User: The target is a gene transfer agent family protein from Methylobacteriaceae.

Target sequence: MSDTTVTAFLGDRDRAFDLTPQVIELERVTGTGIGALIRRVIAGDFHATDMPEIVRLGLIGGGEKPKDAAALVAAYVTGRPLAETHQLATLIALALWNGVPKVAEAKVPEDELPGGFEIRFPDGRVEIVSGEAA

Starting antibody Fv, numbered sequentially along each chain: VH: EVQLVESGGGLVQPGGSLRLSCAASGFTLKYGFVHWVRQAPGKGLEWVAVVLTSNGLKNYADSVKGRFTISADTSKNTAYLQMNSLRAEDTAVYYCSREGEDLIGLMAYWGQGTLVTVSS VL: DIQMTQSPSSLSASVGDRVTITCRASQDIRDNLAWYQQKPGKAPKLLIYSATTLHSGVPSRFSGSRSGTDFTLTISSLQPEDFATYYCQQLDLIRLRGTFGQGTKVEIK

Modelled complex:
């Protein structure tokens, strides 16, 4: 489900970014196929609108309302040094390209869980992999 | 012809420092991921560090974090690994590697390696 | 971190044998797995990326497959030049880390 969602800091807090629901729109507004766009962003050969649109559409795909996403880009991306946005845009693009691996700490509990096992994340969060919806 | 050549290895005492270089020819390091991977004698491969040369995103293996620094000078087409506070367990052949065309982040090109020996 | 458990640690085989090497990821890594071959005294060589795609110049006797978090490298008919150590690797481009399996040494019987 959130296989391409990455959490990263923007402005005053961590926010979710996910380009997958927005790939067609991103291609339309940048005029570029998604593969070529990702490669030019990673290489640092981006066009001026590439990074703001990646951030904006990443926010929308991550659950932000369109007006709120536009406001965040206006507040924290537009007019800022390009280097600041480039690292964030790269992470969002890589999440789409590579997927976001979940951290796992597989453990077989003594009371075996139905059809799954617990994953313990570094932040202390525990999720059950397979067998039950999160 | 694409080549990566590591240099700067040698014998050093524990607590010492070395700087490894990875000189590229036949392609530019400007636009991609560069990795360092090491292999202790008779052991398996261990990833050490990576840098994305276009924007400086980087990370390190936990075993070297705080002691090693990866960098690149794209004007010299060379990547570096600054190794400080060296320990005996850092003894290894150090390889640099680079992604291939259309192979984002993958280690398609490798140098021949440079040996670092940390010993009293 | 993601752990890559590779098995077996070594195997003996004859020329012409079908060889299978398995790598298990500790979590879902999708197709983000590569296979490398290393001969003694040489740098590793990329064989397969994206779990199943042969790198340019790699003979078709090499193949990769995925079932969930289990990945397999297969050599359909072992040749003399295939005696080497094989490594799987997961590359986590989000955390900017790479994890190698411990390696599988393929030896002549």

Expert: All structures and binding outcomes here are computed predictions, not measurements.

User: Determine whether predicted binding rises after VH L57N together with VL L93W.

Expert: No, it falls sharply. VH L57 in CDR-H2 rests against target Q87 and T90, and VL L93 in CDR-L3 against target L94 and N98. One leucine turns polar and the other much bulkier, but the mutant has no reliable pose, and neither substitution can be blamed alone.

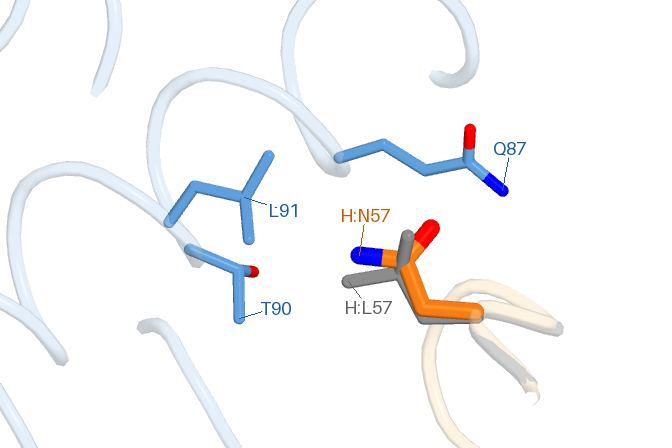
VH L57N overlaid on the earlier pose, with the old side chain gray, the new one orange and target Q87, T90 and L91 blue. In every panel, a dashed line is a polar contact in that particular model; the text goes by what most predictions agree on, which may be fewer bonds.

User: If we swap in VH S54R, does the binder hold onto the target any differently?

Expert: Yes, it is predicted to lose much of its hold. This CDR-H2 serine hydrogen-bonds to the backbone of target I42 and touches A43. With arginine, no dependable pose emerges; the long, charged side chain may not fit so near the target's backbone.

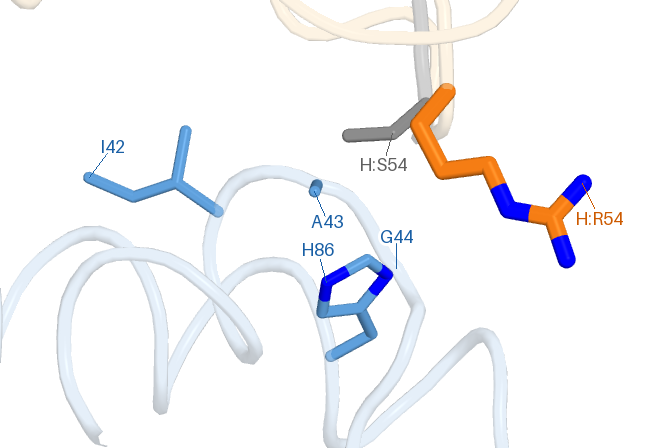
VH S54R overlaid on the earlier pose, near target I42, A43, G44 and H86.

User: Is VH F33R an upgrade?

Expert: No, a large predicted downgrade. F33 in CDR-H1 only grazes target I42 and L94, yet the mutant cannot be placed with confidence. A charge may be unwelcome beside those nonpolar residues, or the ring may support the binder's own loops.

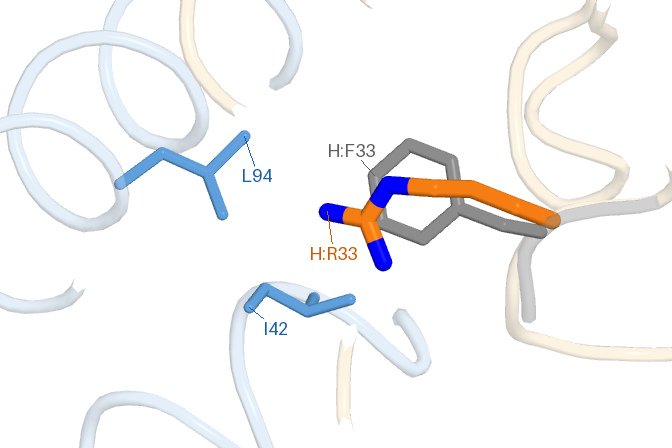
VH F33R overlaid on the earlier pose, near target I42 and L94.

User: True or false: VH S54N binds less tightly than the running best.

Expert: True, far less tightly in the prediction, and its pose is uncertain. Asparagine can donate a hydrogen bond too, so polarity alone seems insufficient. Reaching the backbone of target I42 probably depends on serine's small size and geometry.

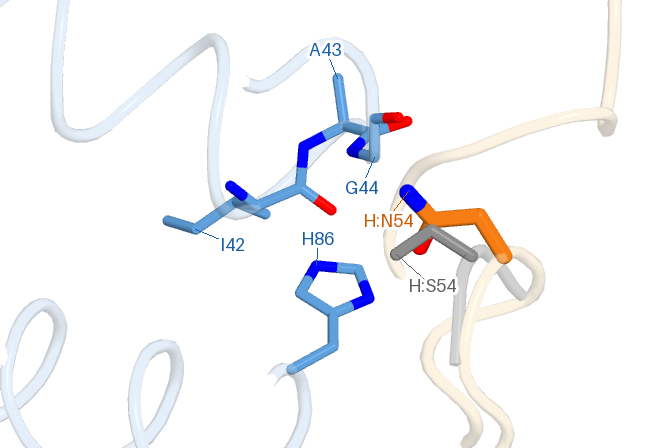
VH S54N overlaid on the earlier pose, near target I42, A43, G44 and H86.

User: Is binding enhanced by VL I94L?

Expert: No, predicted binding is essentially unaltered. The CDR-L3 isoleucine touches target L94, A95 and V100. In a shifted pose, leucine keeps the last two and trades target L94 for L91, apparently an even exchange of nonpolar contacts. The starting design remains the running best.

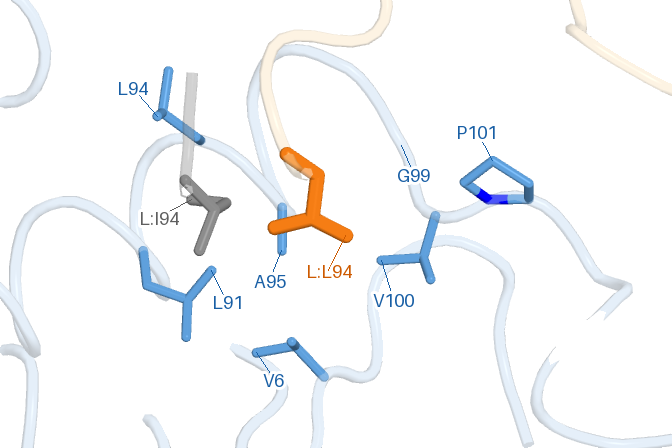
VL I94L among target L91, L94, A95 and V100.

User: Does VH N55S weaken or strengthen binding?

Expert: It weakens predicted binding. N55 in CDR-H2 lies against target H86 and Q87 and hydrogen-bonds to T90, while its backbone bonds to Q87. Serine keeps only that backbone bond, presumably being too short for the rest. The pose moves, bringing VH Y31 to target D45 and VL R30 to target G99, but these gains evidently do not compensate.

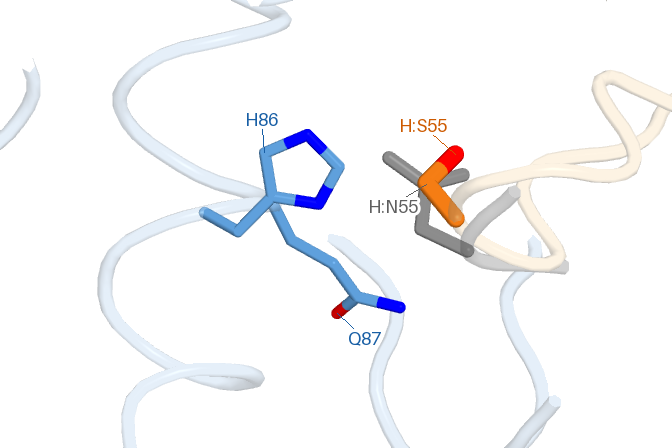
VH N55S beside target H86 and Q87, with the old binder overlaid on the new pose.

User: Determine whether binding rises after VH F33N.

Expert: No, predicted binding falls steeply, with no trustworthy pose. Asparagine is neutral, so charge cannot be the whole explanation at this position. Both replacements remove a nonpolar ring, which seems to matter more than its light contact with target I42 and L94 suggests.

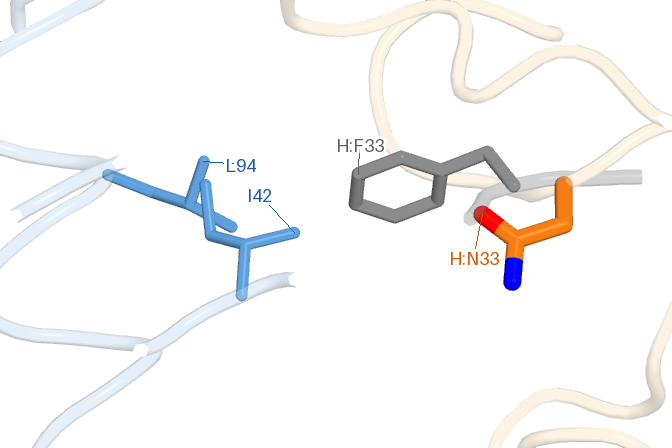
VH F33N near target I42 and L94.

User: If we swap in VH S54W, does the hold change?

Expert: Yes, the modelled hold is far weaker, and the mutant finds no convincing pose. Charged, polar and aromatic replacements all fare badly here. Each is larger than serine, which suggests a tight space against target I42 and A43.

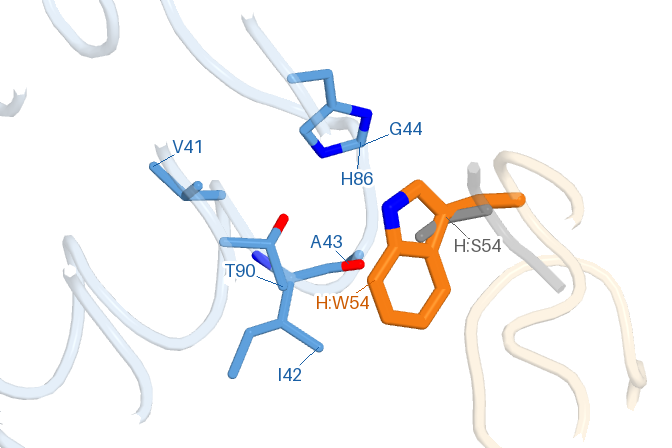
VH S54W overlaid on the earlier pose, near target I42, A43, H86 and T90.

User: Is VL Q27D together with VL I94V an upgrade?

Expert: Yes, a predicted upgrade, and the pair becomes the running best. In CDR-L1, Q27 touches target V103 and A104, whereas D27 lies against K102, whose positive charge may suit it. The smaller VL V94 keeps isoleucine's contacts with target L94, A95 and V100. Because the substitutions arrive together, neither can take sole credit.

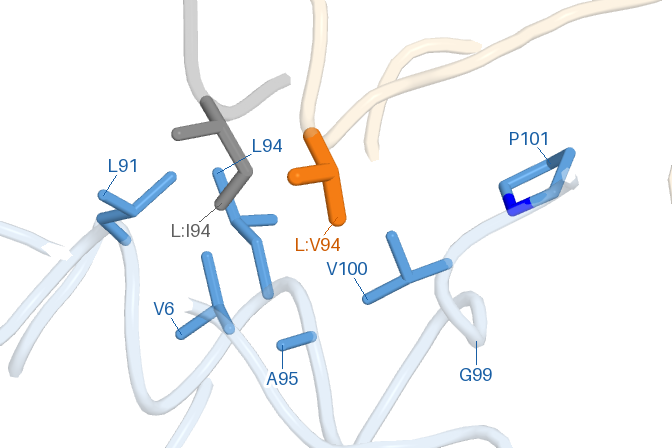
VL I94V among target L91, L94, A95 and V100.

User: True or false: VL R30G with VL V94I binds less tightly than the running best.

Expert: True, it is predicted to bind less tightly. R30 in CDR-L1 forms a salt bridge with target D3, hydrogen-bonds to the backbones of D3 and V100, and touches G99. Glycine makes no lasting contact. The restored isoleucine gains target L91 but loses V100, and VH F33 parts from target L94. Losing the arginine is a plausible cause, though this mutant does not isolate it.

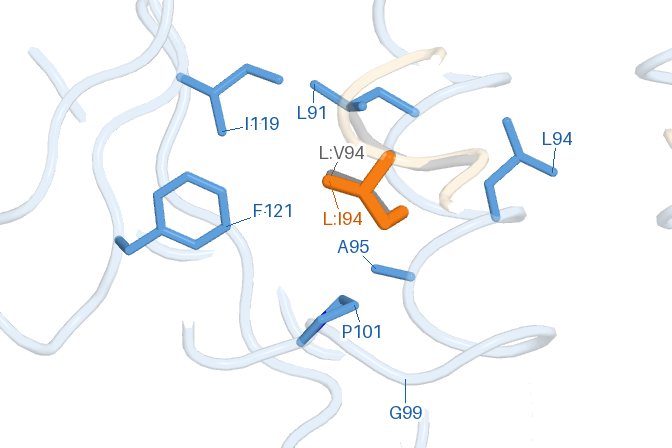
VL V94I near target L91, L94 and A95, with the old binder overlaid on the new pose.

User: Is binding enhanced by VL V94L?

Expert: No, predicted binding is diminished. Leucine keeps target A95 and V100 but exchanges target L94 for F121. Since leucine earlier roughly matches isoleucine, the compact valine may simply fit this nonpolar patch best.

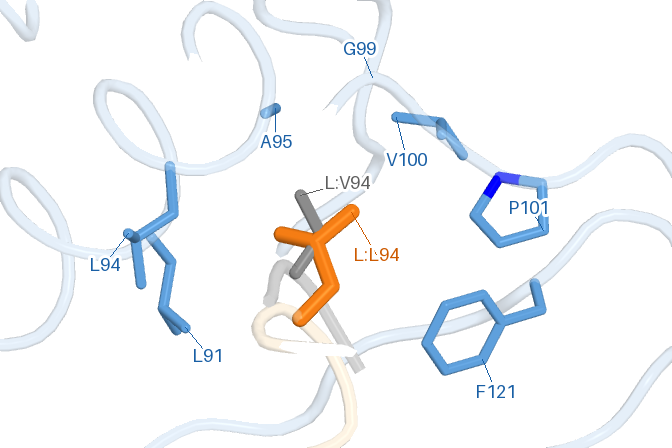
VL V94L among target L94, A95, V100 and F121.

User: Does VH Y31P weaken or strengthen binding?

Expert: It strengthens predicted binding and joins the running best. Tyrosine and proline both touch only target A43, so the contacts do not explain the gain. Proline restricts the backbone and might steady CDR-H1.

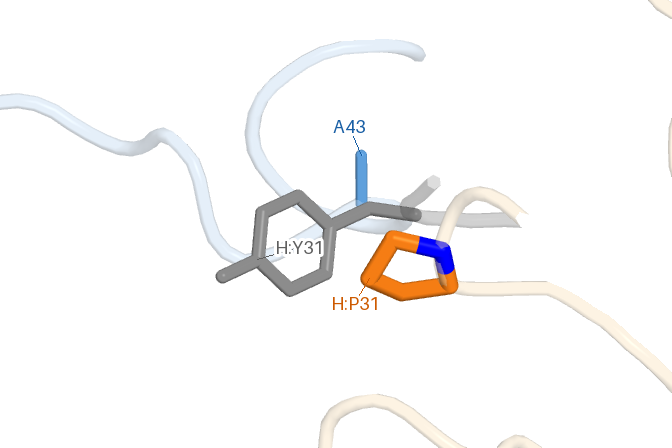
VH Y31P beside target A43.

User: Determine whether binding rises after VL R95D.

Expert: No, it is predicted to fall. R95 in CDR-L3 hydrogen-bonds to the backbone of target P101 and lies along V103 and F121, though it sits near the like-charged target R125. Aspartate keeps no stable contact, the pose shifts, and VL R30 loses its contact with target G99 and its bond to the D3 backbone. Arginine's reach seems to outweigh any repulsion.

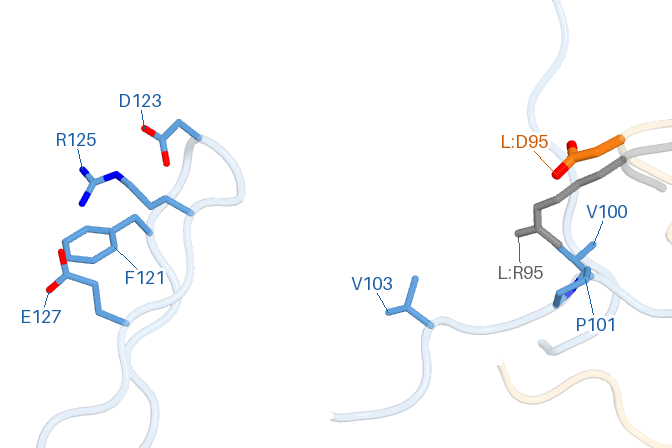
VL R95D near target P101, V103, F121, R125 and E127.

User: If we swap in VH L57M, does the binder hold on any differently?

Expert: Yes, it is predicted to hold on better, and the running best takes up the methionine. Leucine by now touches target Q87, T90, L91 and V129; methionine keeps only the first two. Elsewhere, VL D27 gains target V103, VL D28 forms a backbone-to-backbone hydrogen bond with target K102, and VL R95 reaches target E127, while VL R30 loses its bond to the D3 backbone. The flexible methionine may let VL settle more favorably.

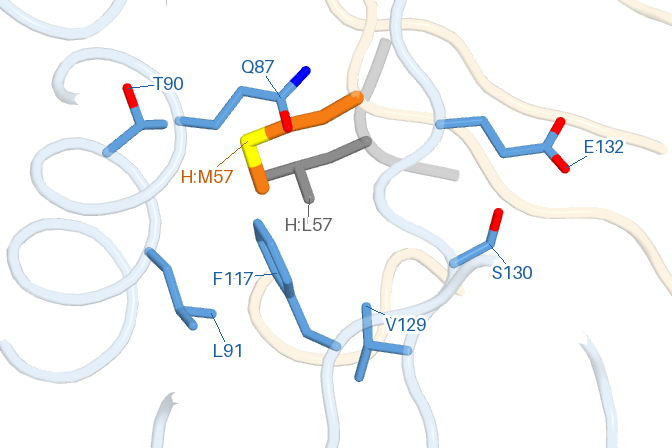
VH L57M near target Q87, T90, L91 and V129.

User: Is VH L29F an upgrade?

Expert: No, more of a predicted sidegrade, so L29 stays. Neither residue at this CDR-H1 position makes persistent contact with the target, which fits the lack of effect.

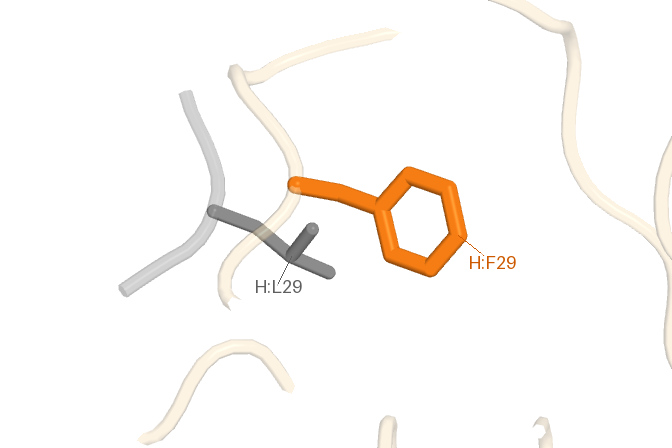
VH L29F, with no target residue close enough to be drawn.

User: Which design is best overall?

Expert: The one carrying VH Y31P and L57M with VL Q27D and I94V. It is predicted to bind far better than the start, with a confidently modelled interface.

Final sequence: VH: EVQLVESGGGLVQPGGSLRLSCAASGFTLKPGFVHWVRQAPGKGLEWVAVVLTSNGMKNYADSVKGRFTISADTSKNTAYLQMNSLRAEDTAVYYCSREGEDLIGLMAYWGQGTLVTVSS VL: DIQMTQSPSSLSASVGDRVTITCRASDDIRDNLAWYQQKPGKAPKLLIYSATTLHSGVPSRFSGSRSGTDFTLTISSLQPEDFATYYCQQLDLVRLRGTFGQGTKVEIK

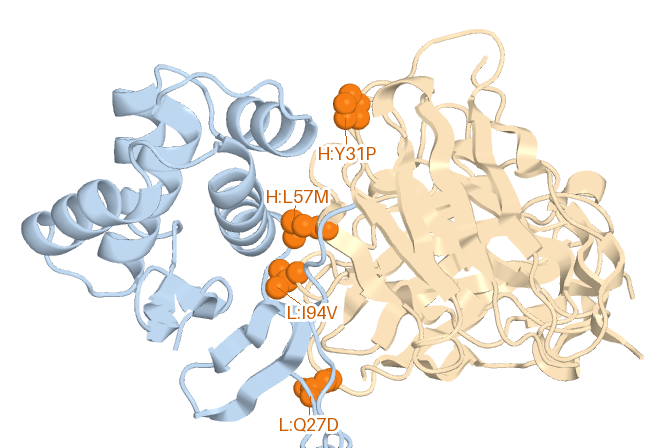
The final complex, with the target pale blue, the binder pale orange and the side chains that differ from the start as orange spheres.

User: What does this target want from a binder?

Expert: On VH, the predictions favor a small hydrogen-bonding serine at 54 against target I42, asparagine at 55 reaching target T90, and flexible, nonpolar methionine at 57 over target Q87 and T90. They also favor proline at 31 and the phenylalanine ring at 33. VH D102 pairs with target R39, and VH I104 covers target I42 and W97, though neither is varied.

On VL, they favor compact valine at 94 against target L94, A95 and V100, and arginine at 95 reaching target P101 and E127. Aspartate at 27, arginine at 30 opposite target D3, and leucine at 93 also belong to the favored design, but are tested only in paired substitutions. VL N32, never varied, bonds to the backbone of target N98.

The predictions argue against enlarging VH S54, shortening VH N55, making VH F33 polar or charged, replacing VL V94 with leucine, and turning VL R95 acidic.